# Substitutions in a nanobody against CusR

The target was the DNA-binding transcriptional activator CusR from Pseudomonadota.

Target sequence: MTRGATRITLTSKEFTLLEFFLRHQGEVLPRSLIASQVWDMNFDSDTNAIDVAVKRLRAKIDNDFEPKLIQTVRGVGYMLEVPDGR

Starting nanobody, numbered sequentially along the chain: QVQLVESGGGSVQAGGSLRLSCAASGKTSSIKRVGWFRQAPGKEREGVAALLPRFGFVYYADSVKGRFTVSLDNAKNTVYLQMNSLKPEDTALYYCAAVDSYPEGFMEPAAYDYWGQGTQVTVSA

In silico complex, binder last:
Amino acid sequence: MTRGATRITLTSKEFTLLEFFLRHQGEVLPRSLIASQVWDMNFDSDTNAIDVAVKRLRAKIDNDFEPKLIQTVRGVGYMLEVPDGR
Amino acid sequence: QVQLVESGGGSVQAGGSLRLSCAASGKTSSIKRVGWFRQAPGKEREGVAALLPRFGFVYYADSVKGRFTVSLDNAKNTVYLQMNSLKPEDTALYYCAAVDSYPEGFMEPAAYDYWGQGTQVTVSA
Repeated sequence: MTRGATRITLTSKEFTLLEFFLRHQGEVLPRSLIASQVWDMNFDSDTNAIDVAVKRLRAKIDNDFEPKLIQTVRGVGYMLEVPDGR
Repeated sequence: QVQLVESGGGSVQAGGSLRLSCAASGKTSSIKRVGWFRQAPGKEREGVAALLPRFGFVYYADSVKGRFTVSLDNAKNTVYLQMNSLKPEDTALYYCAAVDSYPEGFMEPAAYDYWGQGTQVTVSA
């Protein structure tokens, strides 16, 4: 995978997470929904795995780039926003 | 309402290079994904690469990773597929395709609504 001219290597889980965000671009996705759809998890006690995975994904596709794509929606979850739909 | 026209196909020896073009016309501003696909004789159409123009993301099939590069010229509404280090296994009819949504299966032909007529690439040993 690349963003612009930059080569990016994602793990299988990171790729699955990104693909889920892309299918729902512009939608706020609760942590519990991400856990169930990406990790097939029935446990609400391990939402830390979601936050860690989002942090790792940001480090690869977002932190060194502009515009930022992954947004945190405090108290709810995360959203991938199309930056130049403006 | 989108029309796609591929060009740049031809014959080349193994190790050579070709650049394919996919010129888009019509209501191109609605396009969310552009894909390159190929179909060898007797085989199913397979995904080669998928470009998400708004994000600047490109996904590649493992068989072409490191050899093929997708780029976009927004001014010309044209997507390119630069194919380097070509192998006989790359011989196929190459298609570009487009869709105005973000469905599952970036590399699945069924996920794309608009298709070009294809351009032949032949790589001799």

All structures and binding outcomes here were computed, and none was measured in an experiment.

## F57W

In the starting design, the first template, CDR2 residue F57 touched target M1, R3, L18, L22 and L69. If I had to sum up the prediction for F57W in two words, they would be "far better", and this mutant became the template.

The binding pose shifted. W57 kept target L18 and L69 and reached I8, L10 and I61, suggesting that the larger indole ring suited this hydrophobic cluster. Binder R33 gained a salt bridge to target E19, and binder A50 and L52 settled against target F15.

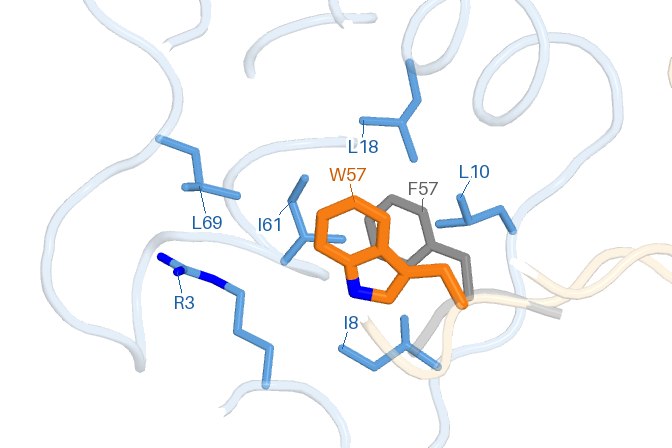
F57W near target I8, L10, L18, I61 and L69, with the old binder overlaid on the new pose, the old side chain gray, the new one orange and target residues blue. Here and below, any dashes link polar atoms that lie close in one sampled model; the discussion ignores those that don't recur across predictions.

## F55Y/V58I/Y59V

In CDR2, F55 touched target L22 and V82 and made a backbone hydrogen bond with G4. V58 touched target T9 and paired backbones with the strand residues I8 and L10, while Y59 lay against target T11, S12 and F15. Engineered into the template, F55Y/V58I/Y59V tightened predicted binding and was carried forward.

Y55 kept only target L22, and V59 only F15. I58 preserved the backbone pairing and, like binder S71, now met target R7. Beta-branched side chains favor strands and may have supported the pairing, but no single substitution could be credited.

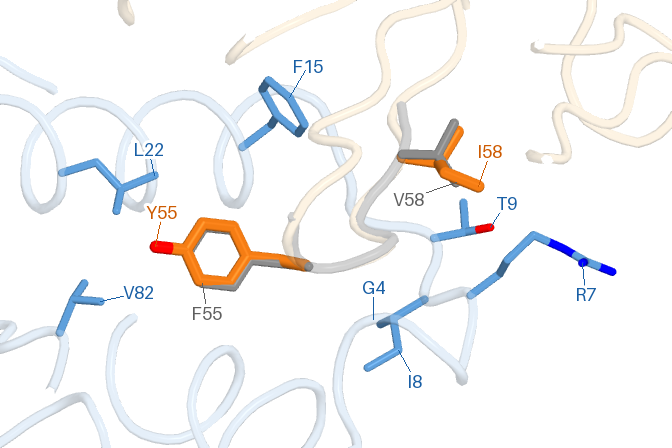
V58I and F55Y near target R7, I8, T9, L22 and V82.

## R33S/Y55M

CDR1 residue R33 rested on target F15 and formed the salt bridge with E19, and binder Y55 touched target L22. In terms of predicted binding, R33S/Y55M was a large step backward from the template.

The mutant could not be placed reliably on the target. Serine lacks arginine's reach and charge, so losing the salt bridge was a plausible cause, although Y55M may have contributed.

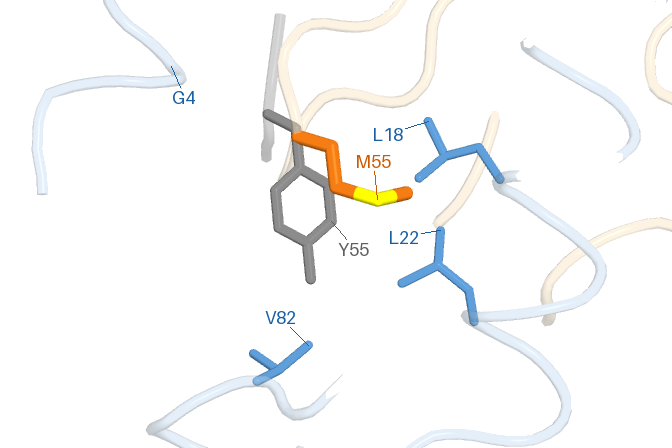
Y55M overlaid on the template's pose, near target G4, L18, L22 and V82.

## R33N/Y102M

Binder R33 contacted target F15 and E19, while CDR3 residue Y102 lay against target E19 and L22 and hydrogen-bonded to R23 through its backbone. Summed up briefly, the prediction for R33N/Y102M was much worse.

No dependable pose emerged. Neutral asparagine could not replace the salt bridge, and flexible methionine may have covered the target helix less well than a ring.

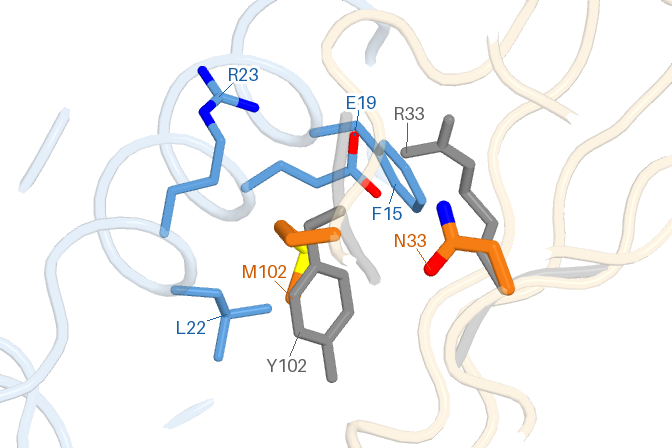
Y102M and R33N overlaid on the template's pose, near target F15, E19, L22 and R23.

## G56S/W57L

Binder G56 made a backbone hydrogen bond with target I8, and W57 sat among target I8, L18, I61 and L69. Built into the template, G56S/W57L sharply loosened predicted binding.

The modelled arrangement was too uncertain to yield contacts. Leucine probably underfilled the space that tryptophan had occupied, though the effect of serine could not be separated out.

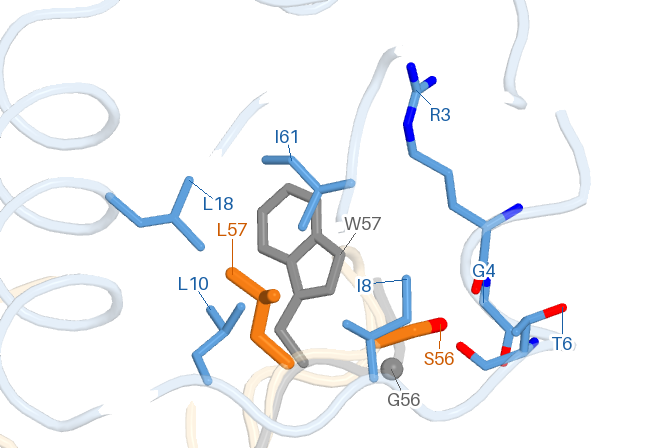
W57L and G56S overlaid on the template's pose, near target G4, I8, L10, L18 and I61.

## Y55I/Y102P/F106H

Binder Y55 touched target L22, Y102 met target E19, L22 and R23, and CDR3 residue F106 covered target S12, F15 and T16. For predicted binding, Y55I/Y102P/F106H was a major setback.

Again there was no trustworthy pose. Both tyrosines on target L22 were gone, and proline may have distorted CDR3, but the loss could not be assigned to one substitution.

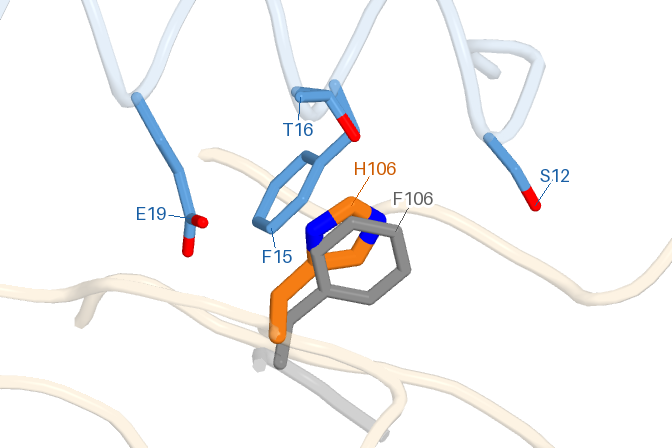
F106H near target S12, F15, T16 and E19.

## G56P/F106S

Binder G56 paired backbones with target I8, and F106 lay over target S12, F15 and T16. In a word, the prediction for G56P/F106S was worse.

P56 kept the hydrogen bond and also pressed against target I8, while S106 touched only F15. Binder S71 lost target R7, and binder E104 lost its salt bridge to target R23. Proline's rigidity or serine's small surface may have been responsible.

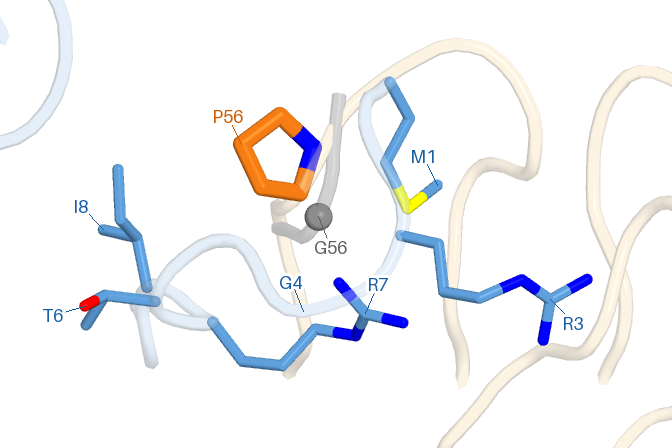
G56P near target G4, T6, R7 and I8.

## A50M/W57F/V59Y

In CDR2, A50 grazed target F15, V59 rested on it, and W57 contacted target I8, L18, I61 and L69. Introduced into the template, A50M/W57F/V59Y weakened predicted binding.

M50 still only grazed target F15, and Y59 regained T11 and S12 while binder F106 lost S12. F57 picked up target R3 and L10 but lost L69. Since F57W alone had helped so much, its reversal was the likeliest cause.

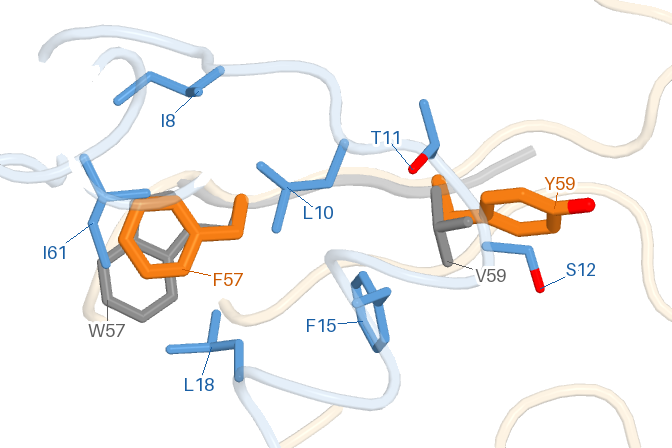
W57F and V59Y near target I8, L10, S12, F15, L18 and I61.

## Y102N/P103K

In CDR3, Y102 contacted target E19, L22 and R23, and P103 brushed E19 and R23. In terms of computed binding, Y102N/P103K fell far below the template.

The mutant found no convincing position on the target. Asparagine offered little hydrophobic surface to target L22, and lysine may have loosened the loop or been repelled by target R23.

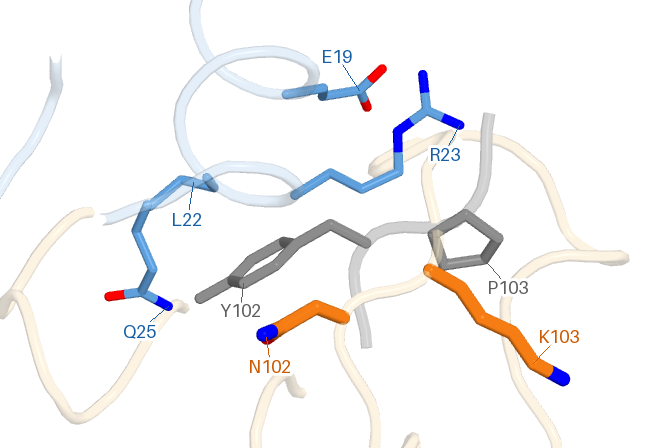
Y102N and P103K near target E19, L22, R23 and Q25.

## V59L/E104Y

Binder V59 touched target F15, and CDR3 residue E104 formed a salt bridge with target R23. My short verdict on the prediction for V59L/E104Y would be "far worse".

The pose moved. L59 touched target M1 and F15, and Y104 lay against target E19 and R23 with no charge to pair. Binder R33 lost its salt bridge to target E19, and binder L52 slid from target F15 to L22. Both changes reversed features gained with F57W, which may explain the drop.

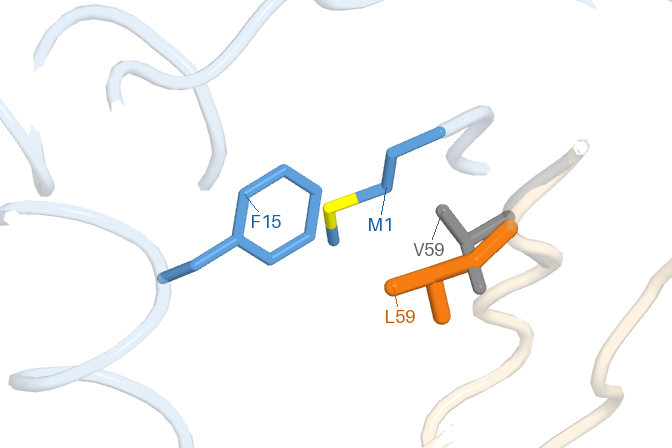
V59L near target M1 and F15, with the old binder overlaid on the new pose.

## G56H/F106H

Binder G56 offered only its backbone hydrogen bond to target I8, and F106 covered target S12, F15 and T16. Engineered into the template, G56H/F106H strengthened predicted binding, and this mutant became the new template.

H56 kept that bond, leaned on target R7 and hydrogen-bonded to the backbone of target G4. Binder L52 gained target L18, and binder R54 reached target V82 and the backbone of P83. H106 held only target F15, and the salt bridge from binder E104 to target R23 disappeared. The gain plausibly came from CDR2, though neither histidine was tested alone.

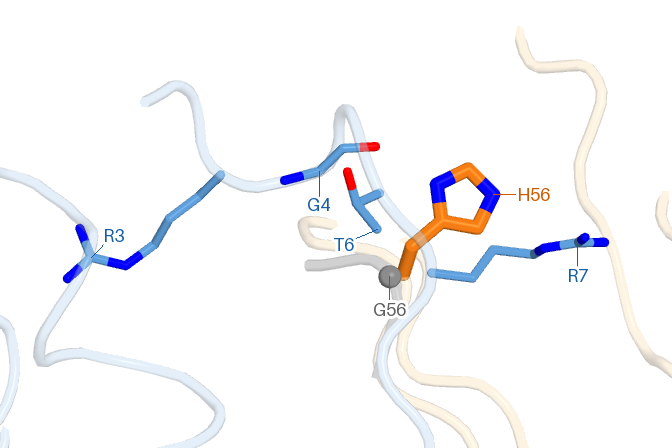
G56H near target R3, G4, T6 and R7.

## D100P/A111G

Neither D100 nor A111, both in CDR3, touched the target consistently. In terms of predicted binding, D100P/A111G was a step backward.

The new residues made no steady contact either, so the contacts did not explain the result. Proline and glycine may have altered the loop's shape or flexibility.

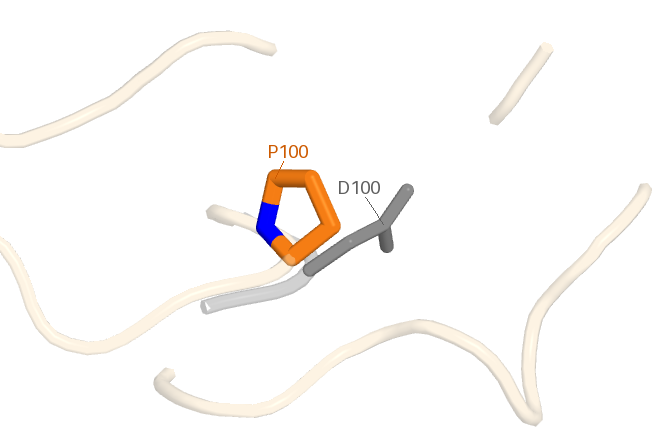
D100P, with no target residue close enough to be drawn.

## S101R

CDR3 residue S101 had no lasting contact with the target. If I had to sum up the prediction for S101R in a word, it would be "neutral", and the template stayed unchanged.

R101 also stayed clear of the target, which probably explained the tolerance. Binder R54 gained a salt bridge to target D84 without evident benefit.

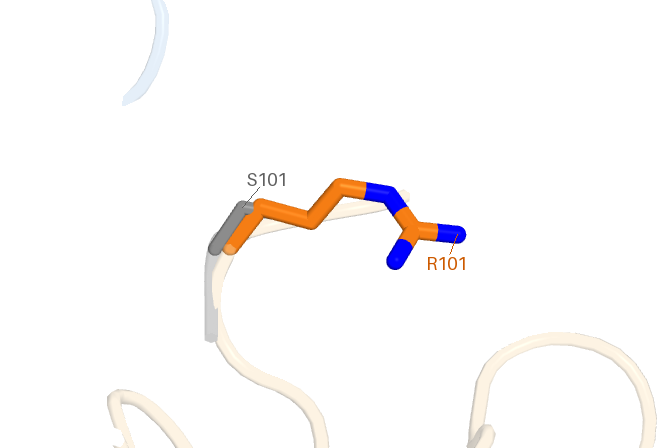
S101R, with no target residue near enough to be shown.

## L52I/Y55N/P103K

Binder L52 lay against target F15, L18 and E19, Y55 now touched target R3 and V82, and P103 brushed target E19 and R23. Placed in the template, L52I/Y55N/P103K greatly weakened predicted binding.

No reliable pose was obtained. Isoleucine's different branching may have fitted the helix poorly, and asparagine removed an aromatic surface. P103K, seen in an earlier large loss, was also a suspect.

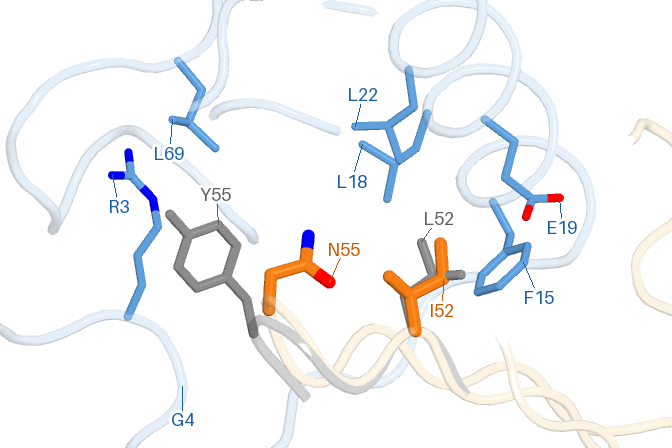
Y55N and L52I overlaid on the template's pose, near target R3, F15, L18, E19 and L22.

## K32Y/H56F

CDR1 residue K32 made no steady contact, while binder H56 touched target R7 and hydrogen-bonded to the backbones of G4 and I8. For predicted binding, K32Y/H56F was neither a gain nor a loss, and the template was kept.

Y32 hydrogen-bonded to target E19 and touched L22. F56 lay against target G4, T6 and R7 and kept the bond to I8, but not the one to G4. CDR3 gained contacts with target R23 and Q25, while binder R33, L52 and R54 lost target F15, L18 and V82, respectively. These changes apparently balanced out.

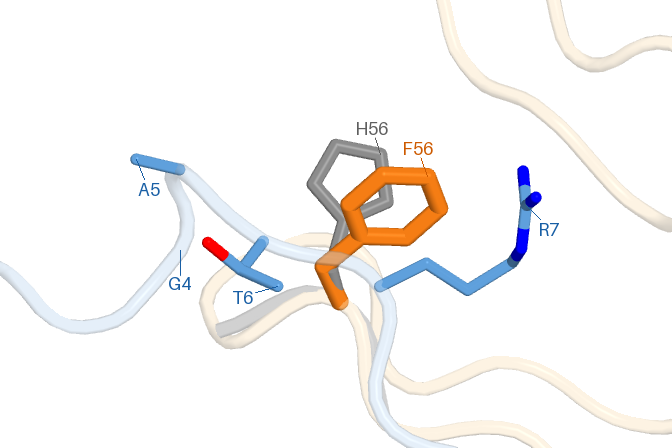
H56F near target G4, A5, T6 and R7.

## A50F/H56Q

Binder A50 sat against target F15, and H56 engaged target G4, R7 and I8. Put briefly, the prediction for A50F/H56Q was much worse.

Q56 reproduced the histidine's contacts, whereas F50 only skimmed target F15. Binder L52 lost target L18, and binder R54 lost target V82 and P83. Excess bulk at position 50 may have displaced CDR2, although glutamine could not be cleared of blame.

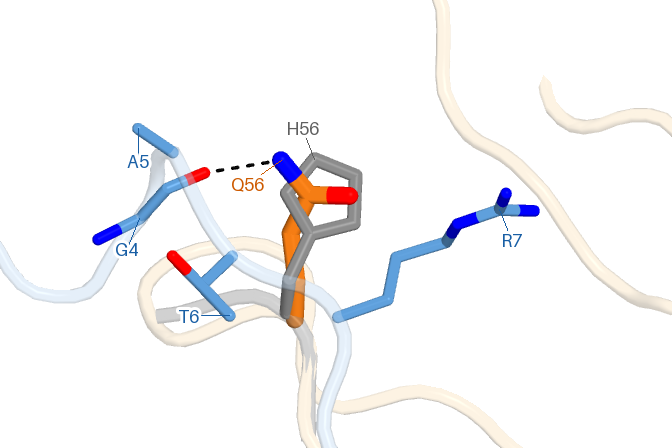
H56Q near target G4, A5, T6 and R7.

## R54Y/Y102N

CDR2 residue R54 touched target V82 and hydrogen-bonded to the backbone of P83, and binder Y102 met target E19, L22 and R23. Engineered into the template, R54Y/Y102N loosened predicted binding considerably.

Y54 touched only target R86. N102 kept target L22 and the bond to R23 but lost E19. Binder L52 lost target L18, while H106 gained target T16. Losing either the arginine's hydrogen bond or the tyrosine's broad face could have caused the decline.

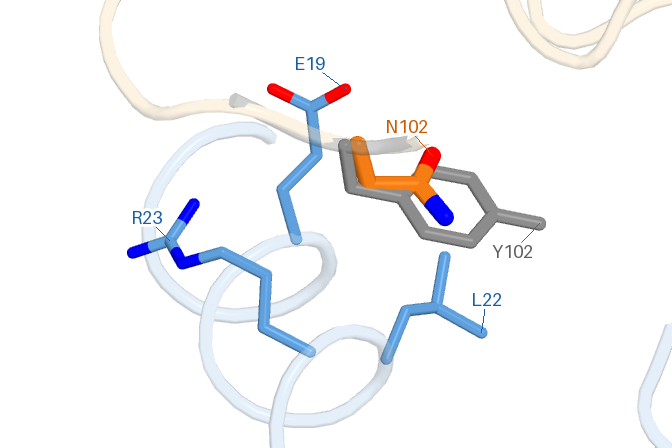
Y102N near target E19, L22 and R23.

## The resulting design

The best design carried F55Y/G56H/W-for-F at 57 together with V58I/Y59V/F106H. Its modelled interface was confident, and its predicted binding was far better than that of the starting nanobody.

Final sequence: QVQLVESGGGSVQAGGSLRLSCAASGKTSSIKRVGWFRQAPGKEREGVAALLPRYHWIVYADSVKGRFTVSLDNAKNTVYLQMNSLKPEDTALYYCAAVDSYPEGHMEPAAYDYWGQGTQVTVSA

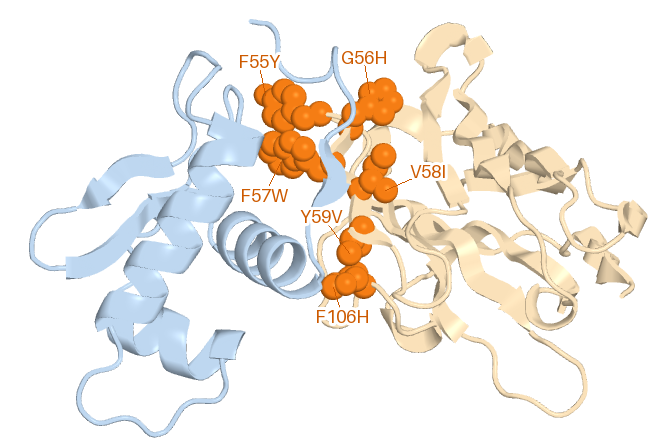
The whole final complex, with the target pale blue, the binder pale orange and side chains that differ from the start as orange spheres.

## What the predictions favored against CusR

CDR2 carried most of the interface. The clearest preference, and the only gain traced to a single substitution, was tryptophan at binder position 57, among target I8, L18, I61 and L69. Around it, the predictions favored backbone pairing from binder positions 56 and 58 to target I8 and L10. The best design had a ring at 56, beside target R7, and beta-branched residues at 58 and 59.

On the target helix, the favored pattern was a small residue at binder position 50 against F15, leucine at 52 against F15 and L18, arginine at 33 opposite E19, and tyrosine at 102 over E19 and L22. Binder R54 and Y55 covered the target loop at V82, and position 106 accepted histidine beside target F15.

The changes to avoid were shrinking binder W57, enlarging A50, removing the charge of R33, replacing Y102, putting a nonaromatic residue at 55 or lysine at 103, and adding proline and glycine to CDR3. Most of these warnings came from combined substitutions, so they applied more firmly to the combinations than to any one residue.